Interviewer: An arginine on the target's surface is flanked by acidic and aromatic side chains from the binder. The target is a BLUF domain-containing protein from Aquimarina, possibly just one domain, and its partner is an 82-residue minibinder.

The target sequence: MTTYEICYLSKASPCLTNDELKIVLEETTHFNNNNGITGVLLFSSGTFFQVLEGDETQITHLFYNKIMKDSRHSDIYTILQKSTKIPFFQGYSSKFVAIQNKIEINQIKEYIIKHNIQDDPKRFRRLLIPYLTTALTSSQAF

The starting binder: MDKEEEEKLKKFKKKQYDLYYNLLSRLRDVKSDVDESEIYILKSAIKNLIDSGQILTLETMKEILHEAFDFTDDQFEELIKQ

Predicted structure:
Amino acid sequence: MTTYEICYLSKASPCLTNDELKIVLEETTHFNNNNGITGVLLFSSGTFFQVLEGDETQITHLFYNKIMKDSRHSDIYTILQKSTKIPFFQGYSSKFVAIQNKIEINQIKEYIIKHNIQDDPKRFRRLLIPYLTTALTSSQAF
Amino acid sequence: MDKEEEEKLKKFKKKQYDLYYNLLSRLRDVKSDVDESEIYILKSAIKNLIDSGQILTLETMKEILHEAFDFTDDQFEELIKQ
Repeated sequence: MTTYEICYLSKASPCLTNDELKIVLEETTHFNNNNGITGVLLFSSGTFFQVLEGDETQITHLFYNKIMKDSRHSDIYTILQKSTKIPFFQGYSSKFVAIQNKIEINQIKEYIIKHNIQDDPKRFRRLLIPYLTTALTSSQAF
Repeated sequence: MDKEEEEKLKKFKKKQYDLYYNLLSRLRDVKSDVDESEIYILKSAIKNLIDSGQILTLETMKEILHEAFDFTDDQFEELIKQ
């Protein structure tokens, strides 16, 4: 059985408050961990970045029926959507992680740089490092 | 923010846009194996940082290009030289 991955970015609603952001992070973490979904969620400079890994039916349902319909963000851009034999972020954490500080951003960044992904190791670095590094630069990340 | 501060911010953002979008337009000339979707993601990350009023330094840009795209120091110098 293979694991399914969806990676996307989106623009947070311009009306989203810091309290509402905390709710988004907590709700996402709680739901995903209760459903065996691993991955990461990053918010920086008005942008959500998320990787979801898990059962294909469950991940697809979550993405198309909940995430794409959520009014707390818009302009959703799907970066990748594929099956994989070796889920990338499962090796980082056994649980879904909402990244909330620069220490966690650095930890994820180091993980990505040091780890090979069998199918396309350069592609994950090229897709993720720009957002992770600019999030470290931003005073508004956290 | 008063009118003077808004004009300074707009001018500051424009200077960064001009610099980095110019660099990105030549990125594939220096490293041809970078595809268009990867450039789009990089441009989007840069745009978000600039739009938030933050500074993207050449040192940070060099770090991104080195870590994500395997740029050498010579490749980075060639990119910014033009």

How far can I trust what follows?

Designer: Every structure and outcome comes from a prediction model, so real binding may differ. That arginine is the target's Arg126, and the binder meets the site mainly through its second and third helices and nearby loops.

Interviewer: If we change the binder's Asp33 to Trp and Gln54 to Leu, does it hold on differently?

Designer: Yes, it is predicted to lose hold badly. These loop residues supply a salt bridge to target Arg126 and a hydrogen bond to target Ser139. Neither new side chain can do the same, and no reliable pose emerges.

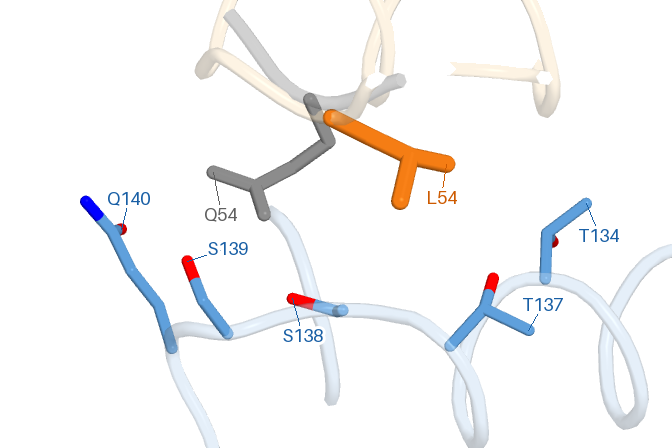
Gln54 to Leu near target Ser138 and Ser139, with the old side chain gray, the new orange and target residues blue. Here and below, any dashes link polar atoms that lie close in one sampled model; the discussion ignores those that don't recur across predictions.

Interviewer: Is Ile41 to Val with Thr60 to Leu worth synthesizing for tighter binding?

Designer: Probably not; predicted binding is unchanged. In helix two, the smaller valine keeps target Ile79 and Leu127 but loses Tyr131. In helix three, leucine settles against target Thr137, perhaps compensating.

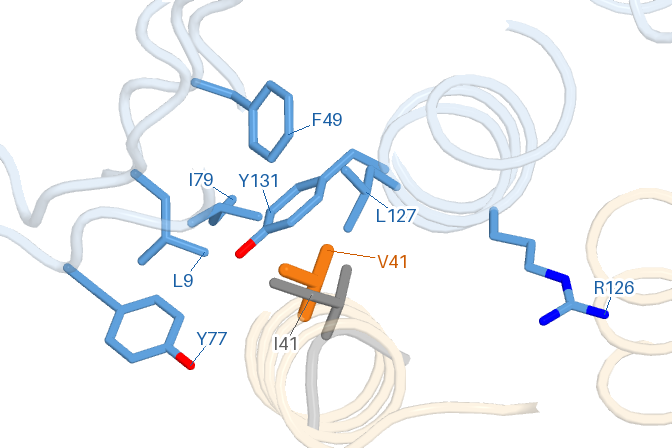
Ile41 to Val near target Ile79, Leu127 and Tyr131.

Interviewer: Would Asp35 to Tyr with Ala68 to Ile destabilise the complex?

Designer: Yes, severely, the model suggests. Tyrosine gives up the salt bridge to target Arg123, and isoleucine may crowd target Ile129, where alanine fits. Without a trustworthy pose, either could be responsible.

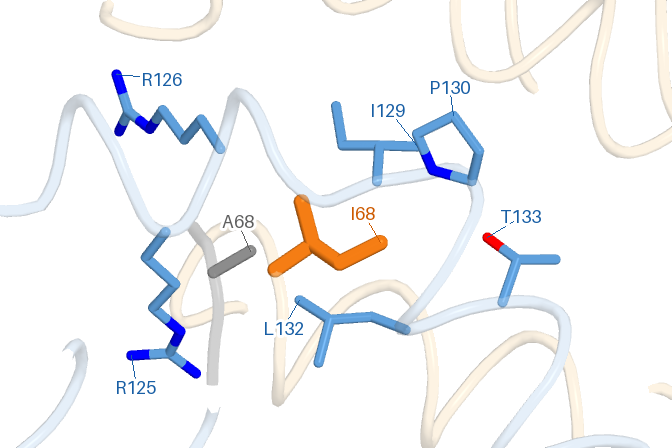
Ala68 to Ile near target Ile129 and Pro130.

Interviewer: Can I order Tyr40 to Glu with Ile46 to Val without losing binding?

Designer: Yes, predicted binding holds steady. Glutamate gives up the ring's contact with target Tyr77, which seems dispensable, and position 46 has no lasting target contact either way.

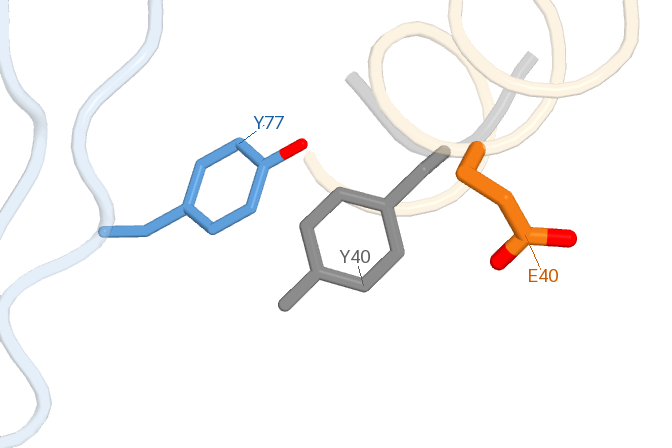
Tyr40 to Glu near target Tyr77.

Interviewer: Would Leu49 to Asn bind more weakly or strongly than the working design?

Designer: Roughly equally, by prediction. This helix two leucine touches target Thr134, Thr137 and Ser138, while asparagine keeps only Thr134. That polar patch apparently gains little from a hydrophobic partner.

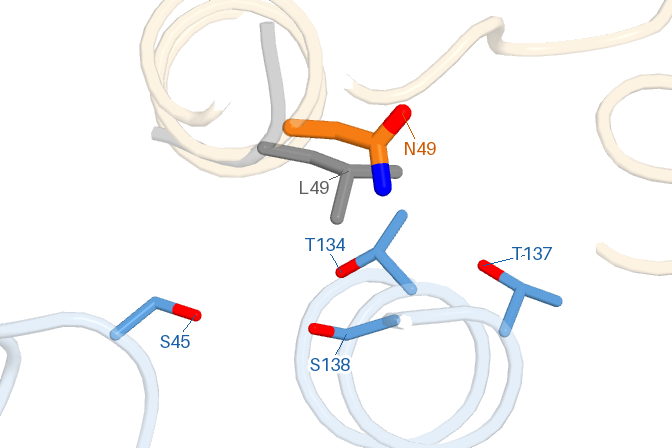
Leu49 to Asn near target Thr134, Thr137 and Ser138.

Interviewer: What's the verdict on Ser37 to Arg with Phe69 to Met?

Designer: Unfavourable, with weaker computed binding. Arginine reaches target Leu127 but brings positive charge near target Arg123, a plausible cost. Methionine still lies against target Arg126, without the aromatic ring. Their effects can't be separated.

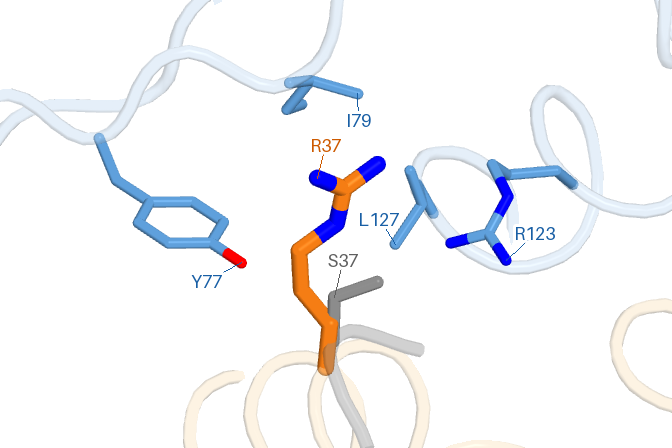
Ser37 to Arg near target Arg123 and Leu127.

Interviewer: Does Tyr40 to Arg alter the binder's hold?

Designer: Not really, in the model. Arginine rests against target Tyr77 as tyrosine does, so this position seems to accept either charge.

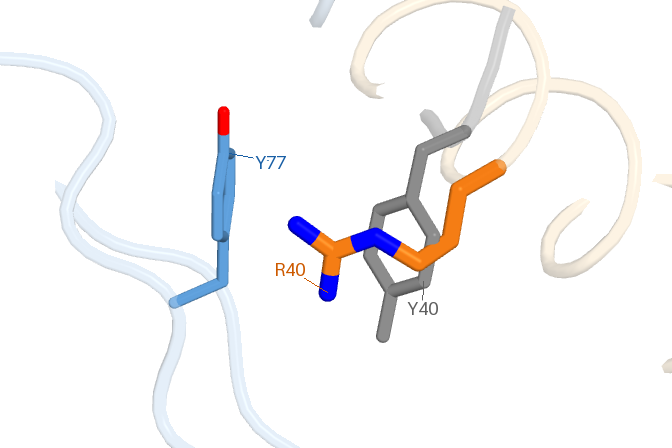
Tyr40 to Arg near target Tyr77.

Interviewer: Is Leu49 to Gln worth making?

Designer: Probably not; expected binding stays level. Like asparagine, glutamine retains only target Thr134, again suggesting that leucine's wider reach adds little.

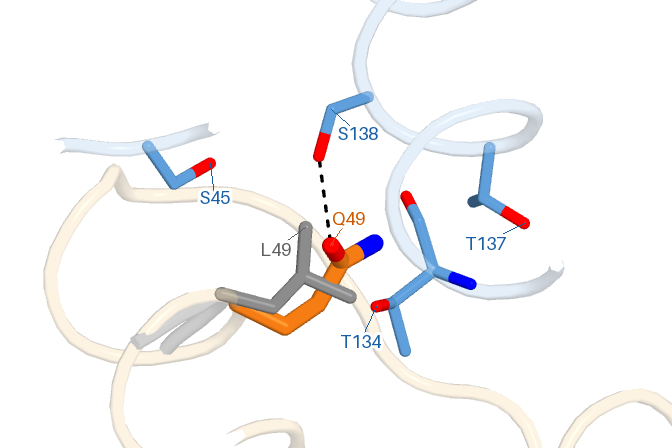
Leu49 to Gln near target Thr134, Thr137 and Ser138.

Interviewer: Would you expect Val34 to Ile with Glu38 to Pro to destabilise the complex?

Designer: Yes, the predicted loss is large. Proline still touches target Arg126 but cannot form glutamate's salt bridge, and it may distort helix two. The loop isoleucine makes no steady contact, where valine only grazes that arginine.

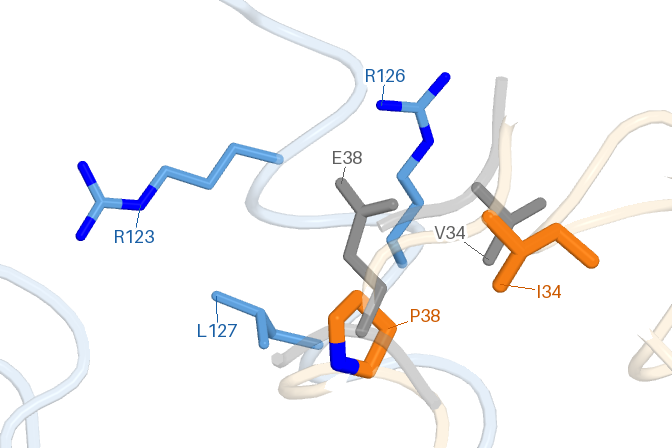
Val34 to Ile and Glu38 to Pro near target Arg123, Arg126 and Leu127.

Interviewer: Can I safely order Asn48 to Phe?

Designer: No, modelled binding drops. This helix two asparagine hydrogen-bonds to target Thr47. The ring instead presses against target Leu9, Ser10 and Thr47, the binder shifts, and its Asp33 loses target Arg126. Added bulk here seems to cost an anchor elsewhere.

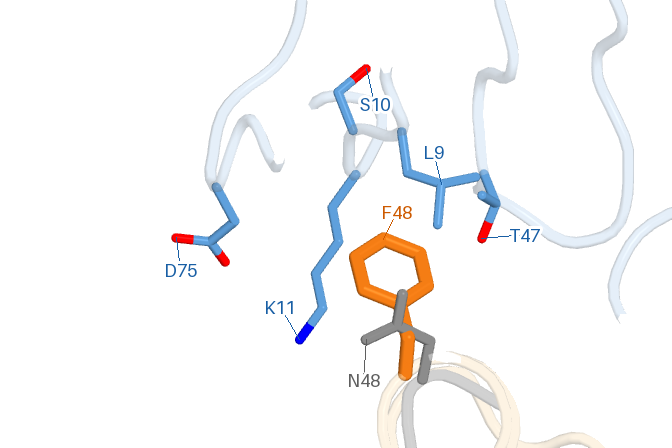
Asn48 to Phe near target Leu9, Ser10 and Thr47, with the old binder laid onto the new pose.

Interviewer: Weaker or stronger with Leu49 to Met and Gln54 to Tyr?

Designer: Weaker, the model says. Methionine keeps only target Thr134, while tyrosine spreads over target Ser138 to Gln140 without glutamine's hydrogen bond. Given position 49's tolerance, I suspect the tyrosine, though it isn't isolated.

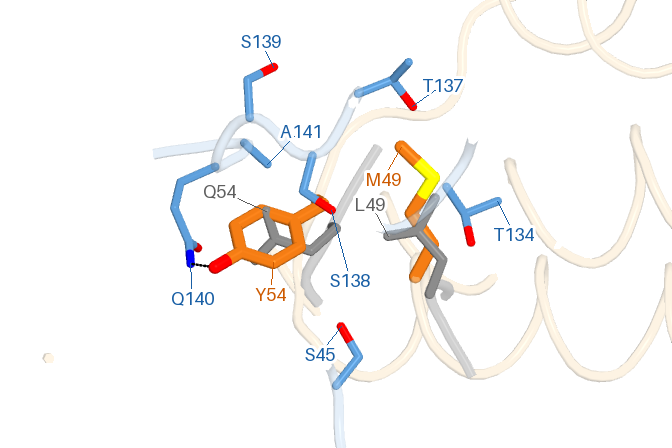
Leu49 to Met and Gln54 to Tyr near target Thr134, Ser138, Ser139 and Gln140.

Interviewer: What about Glu67 to Trp with Ala68 to Asp?

Designer: Very unfavourable for predicted binding, with no dependable pose. In helix three, tryptophan removes the salt bridge to target Lys109, and aspartate puts a charge where alanine meets the hydrophobic target Ile129. Both could hurt.

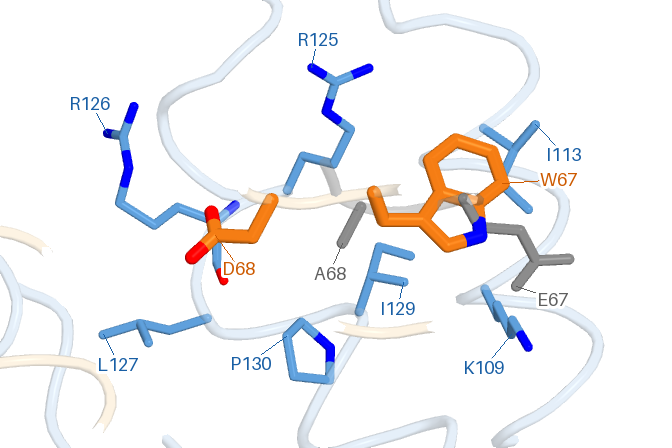
Glu67 to Trp and Ala68 to Asp near target Lys109, Ile113 and Ile129.

Interviewer: Do Val34 to Ile and Gln54 to Asn change the hold?

Designer: Yes, the binder is predicted to hold on better, and this candidate becomes the working design. The shorter amide hydrogen-bonds to target Ser138 and the Ser139 backbone, while isoleucine, like valine, just brushes target Arg126. Those bonds may explain the gain, although contacts with target Tyr131 are lost and neither change appears alone.

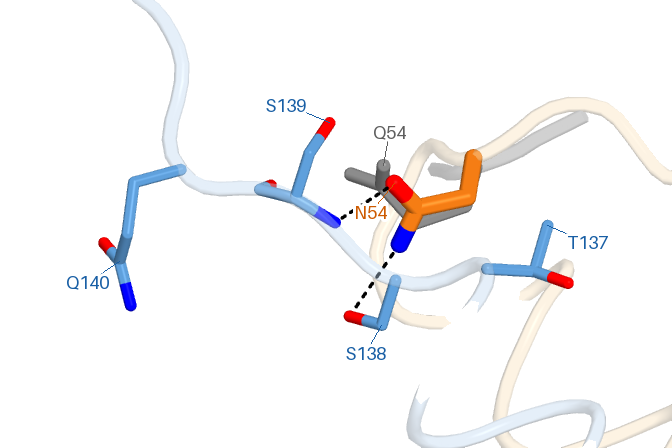
Gln54 to Asn near target Ser138, Ser139 and Gln140.

Interviewer: Is Ser44 to His worth synthesizing?

Designer: Probably not; computed binding matches the working design, so it isn't kept. This helix two serine now has no steady partner. Histidine reaches target Leu9 but makes no hydrogen bond to the target.

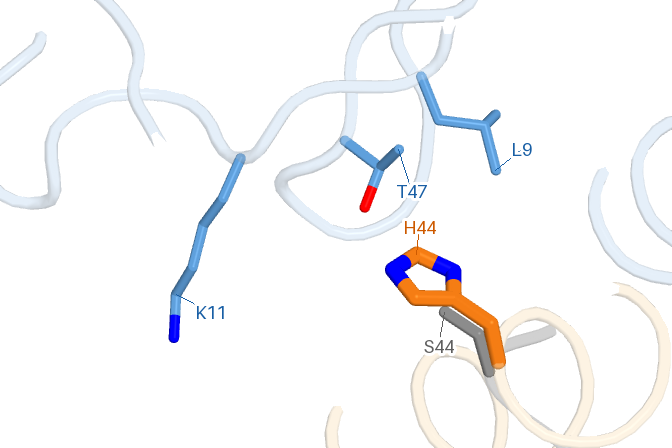
Ser44 to His near target Leu9, Lys11 and Thr47.

Interviewer: Would Glu38 to Lys destabilise the complex?

Designer: Yes, the model expects a large loss. Glutamate here bridges target Arg123 and Arg126. Lysine remains against Arg126 but reverses the charge, and the binder's Asp35 and Ser37 lose Arg123 too. This single change argues strongly for an acid.

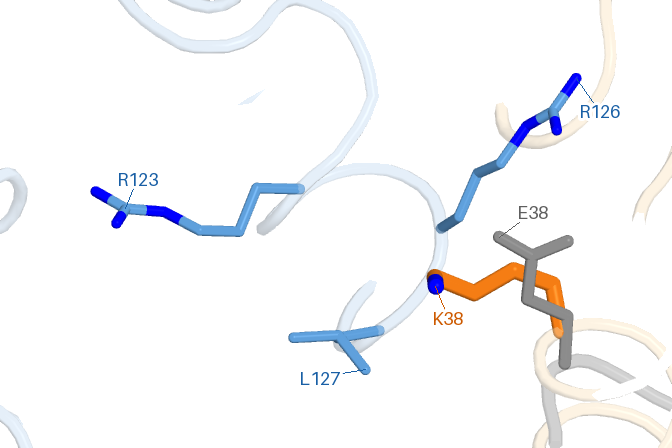
Glu38 to Lys near target Arg123, Arg126 and Leu127.

Interviewer: Can I order Ser44 to Trp with Ile64 to Gln without worrying?

Designer: No, predicted binding falls. Tryptophan gains target Leu9, Thr47, Tyr131 and Thr134, but the binder's Asn48 loses its bond to Thr47. In helix three, glutamine gives up isoleucine's close fit against target Pro130 and Thr133. Either loss might outweigh the gains.

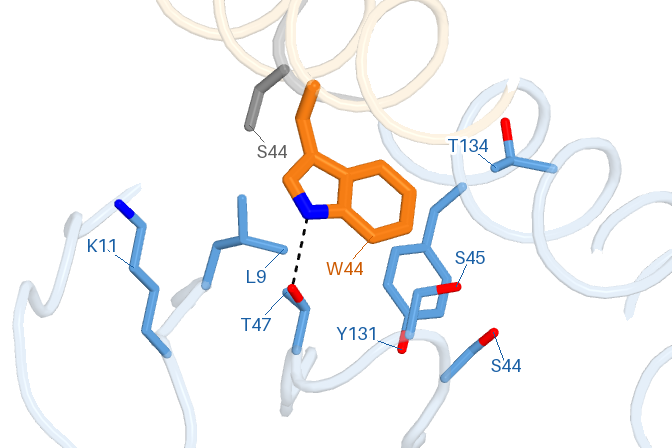
Ser44 to Trp near target Leu9, Thr47, Tyr131 and Thr134.

Interviewer: Would Ser37 to Gln with His66 to Phe bind more weakly or strongly?

Designer: More strongly, by prediction, and both are carried forward. Glutamine keeps serine's hydrogen bond to target Arg123, adds another to the target's Ile79 backbone and touches Leu127, all without arginine's charge. Position 66 stays clear of the target, so glutamine is the likelier contributor.

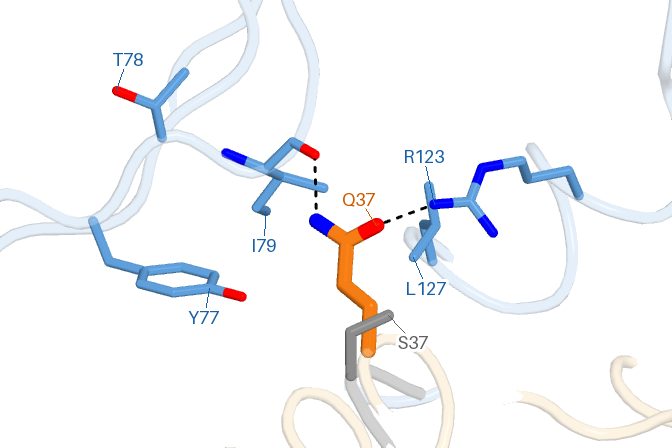
Ser37 to Gln near target Ile79, Arg123 and Leu127.

Interviewer: What's the verdict on Ser44 to His in this working design?

Designer: Favourable: predicted binding improves, and the change is kept. Serine only skims target Leu9, whereas histidine nestles against Leu9 and Tyr131 and hydrogen-bonds to that tyrosine. The earlier histidine candidate lacks this bond, so the benefit seems to depend on the other changes present.

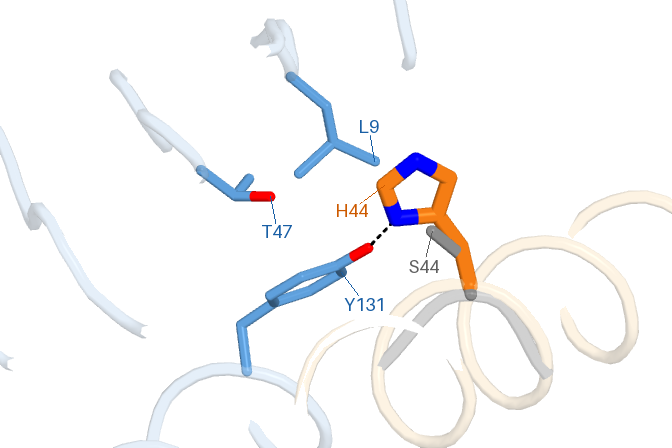
Ser44 to His near target Leu9, Thr47 and Tyr131.

Interviewer: Which design comes out best overall?

Designer: That candidate, predicted to bind far better than the start. It carries Val34 to Ile, Ser37 to Gln, Ser44 to His, Gln54 to Asn and His66 to Phe.

Its sequence: MDKEEEEKLKKFKKKQYDLYYNLLSRLRDVKSDIDEQEIYILKHAIKNLIDSGNILTLETMKEILFEAFDFTDDQFEELIKQ

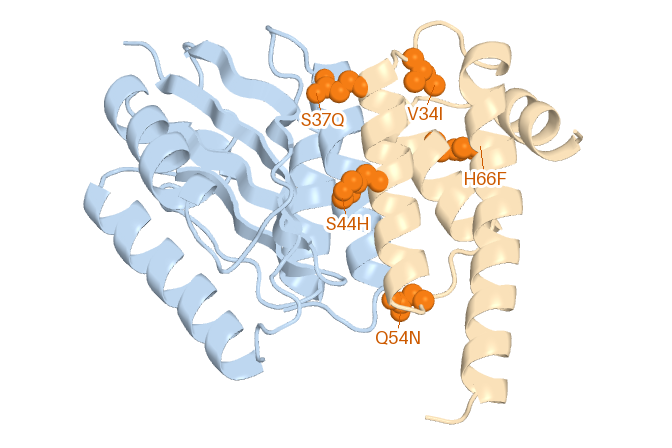
The whole final complex, with the target pale blue, the binder pale orange and the side chains that differ from the start as orange spheres.

Interviewer: So what does this target want from a binder?

Designer: The predictions favour acids facing its basic residues, most clearly binder Glu38 against target Arg123 and Arg126. Binder Asp33, Asp35 and Glu67 probably matter too, though each is only changed alongside something else. In the middle, hydrophobic binder residues at 41, 42 and 64, with small alanines at 45 and 68, cover the target's surface from Leu127 to Thr133.

Around that core, the model favours neutral hydrogen bonders on the binder: Gln37, His44, Asn48 and Asn54. Positions 40 and 49 are tolerant. Avoid positive charge near the target's arginines, proline at 38 and a bulky ring at 48, and be wary of large hydrophobic residues at 54 or of replacing Ala68.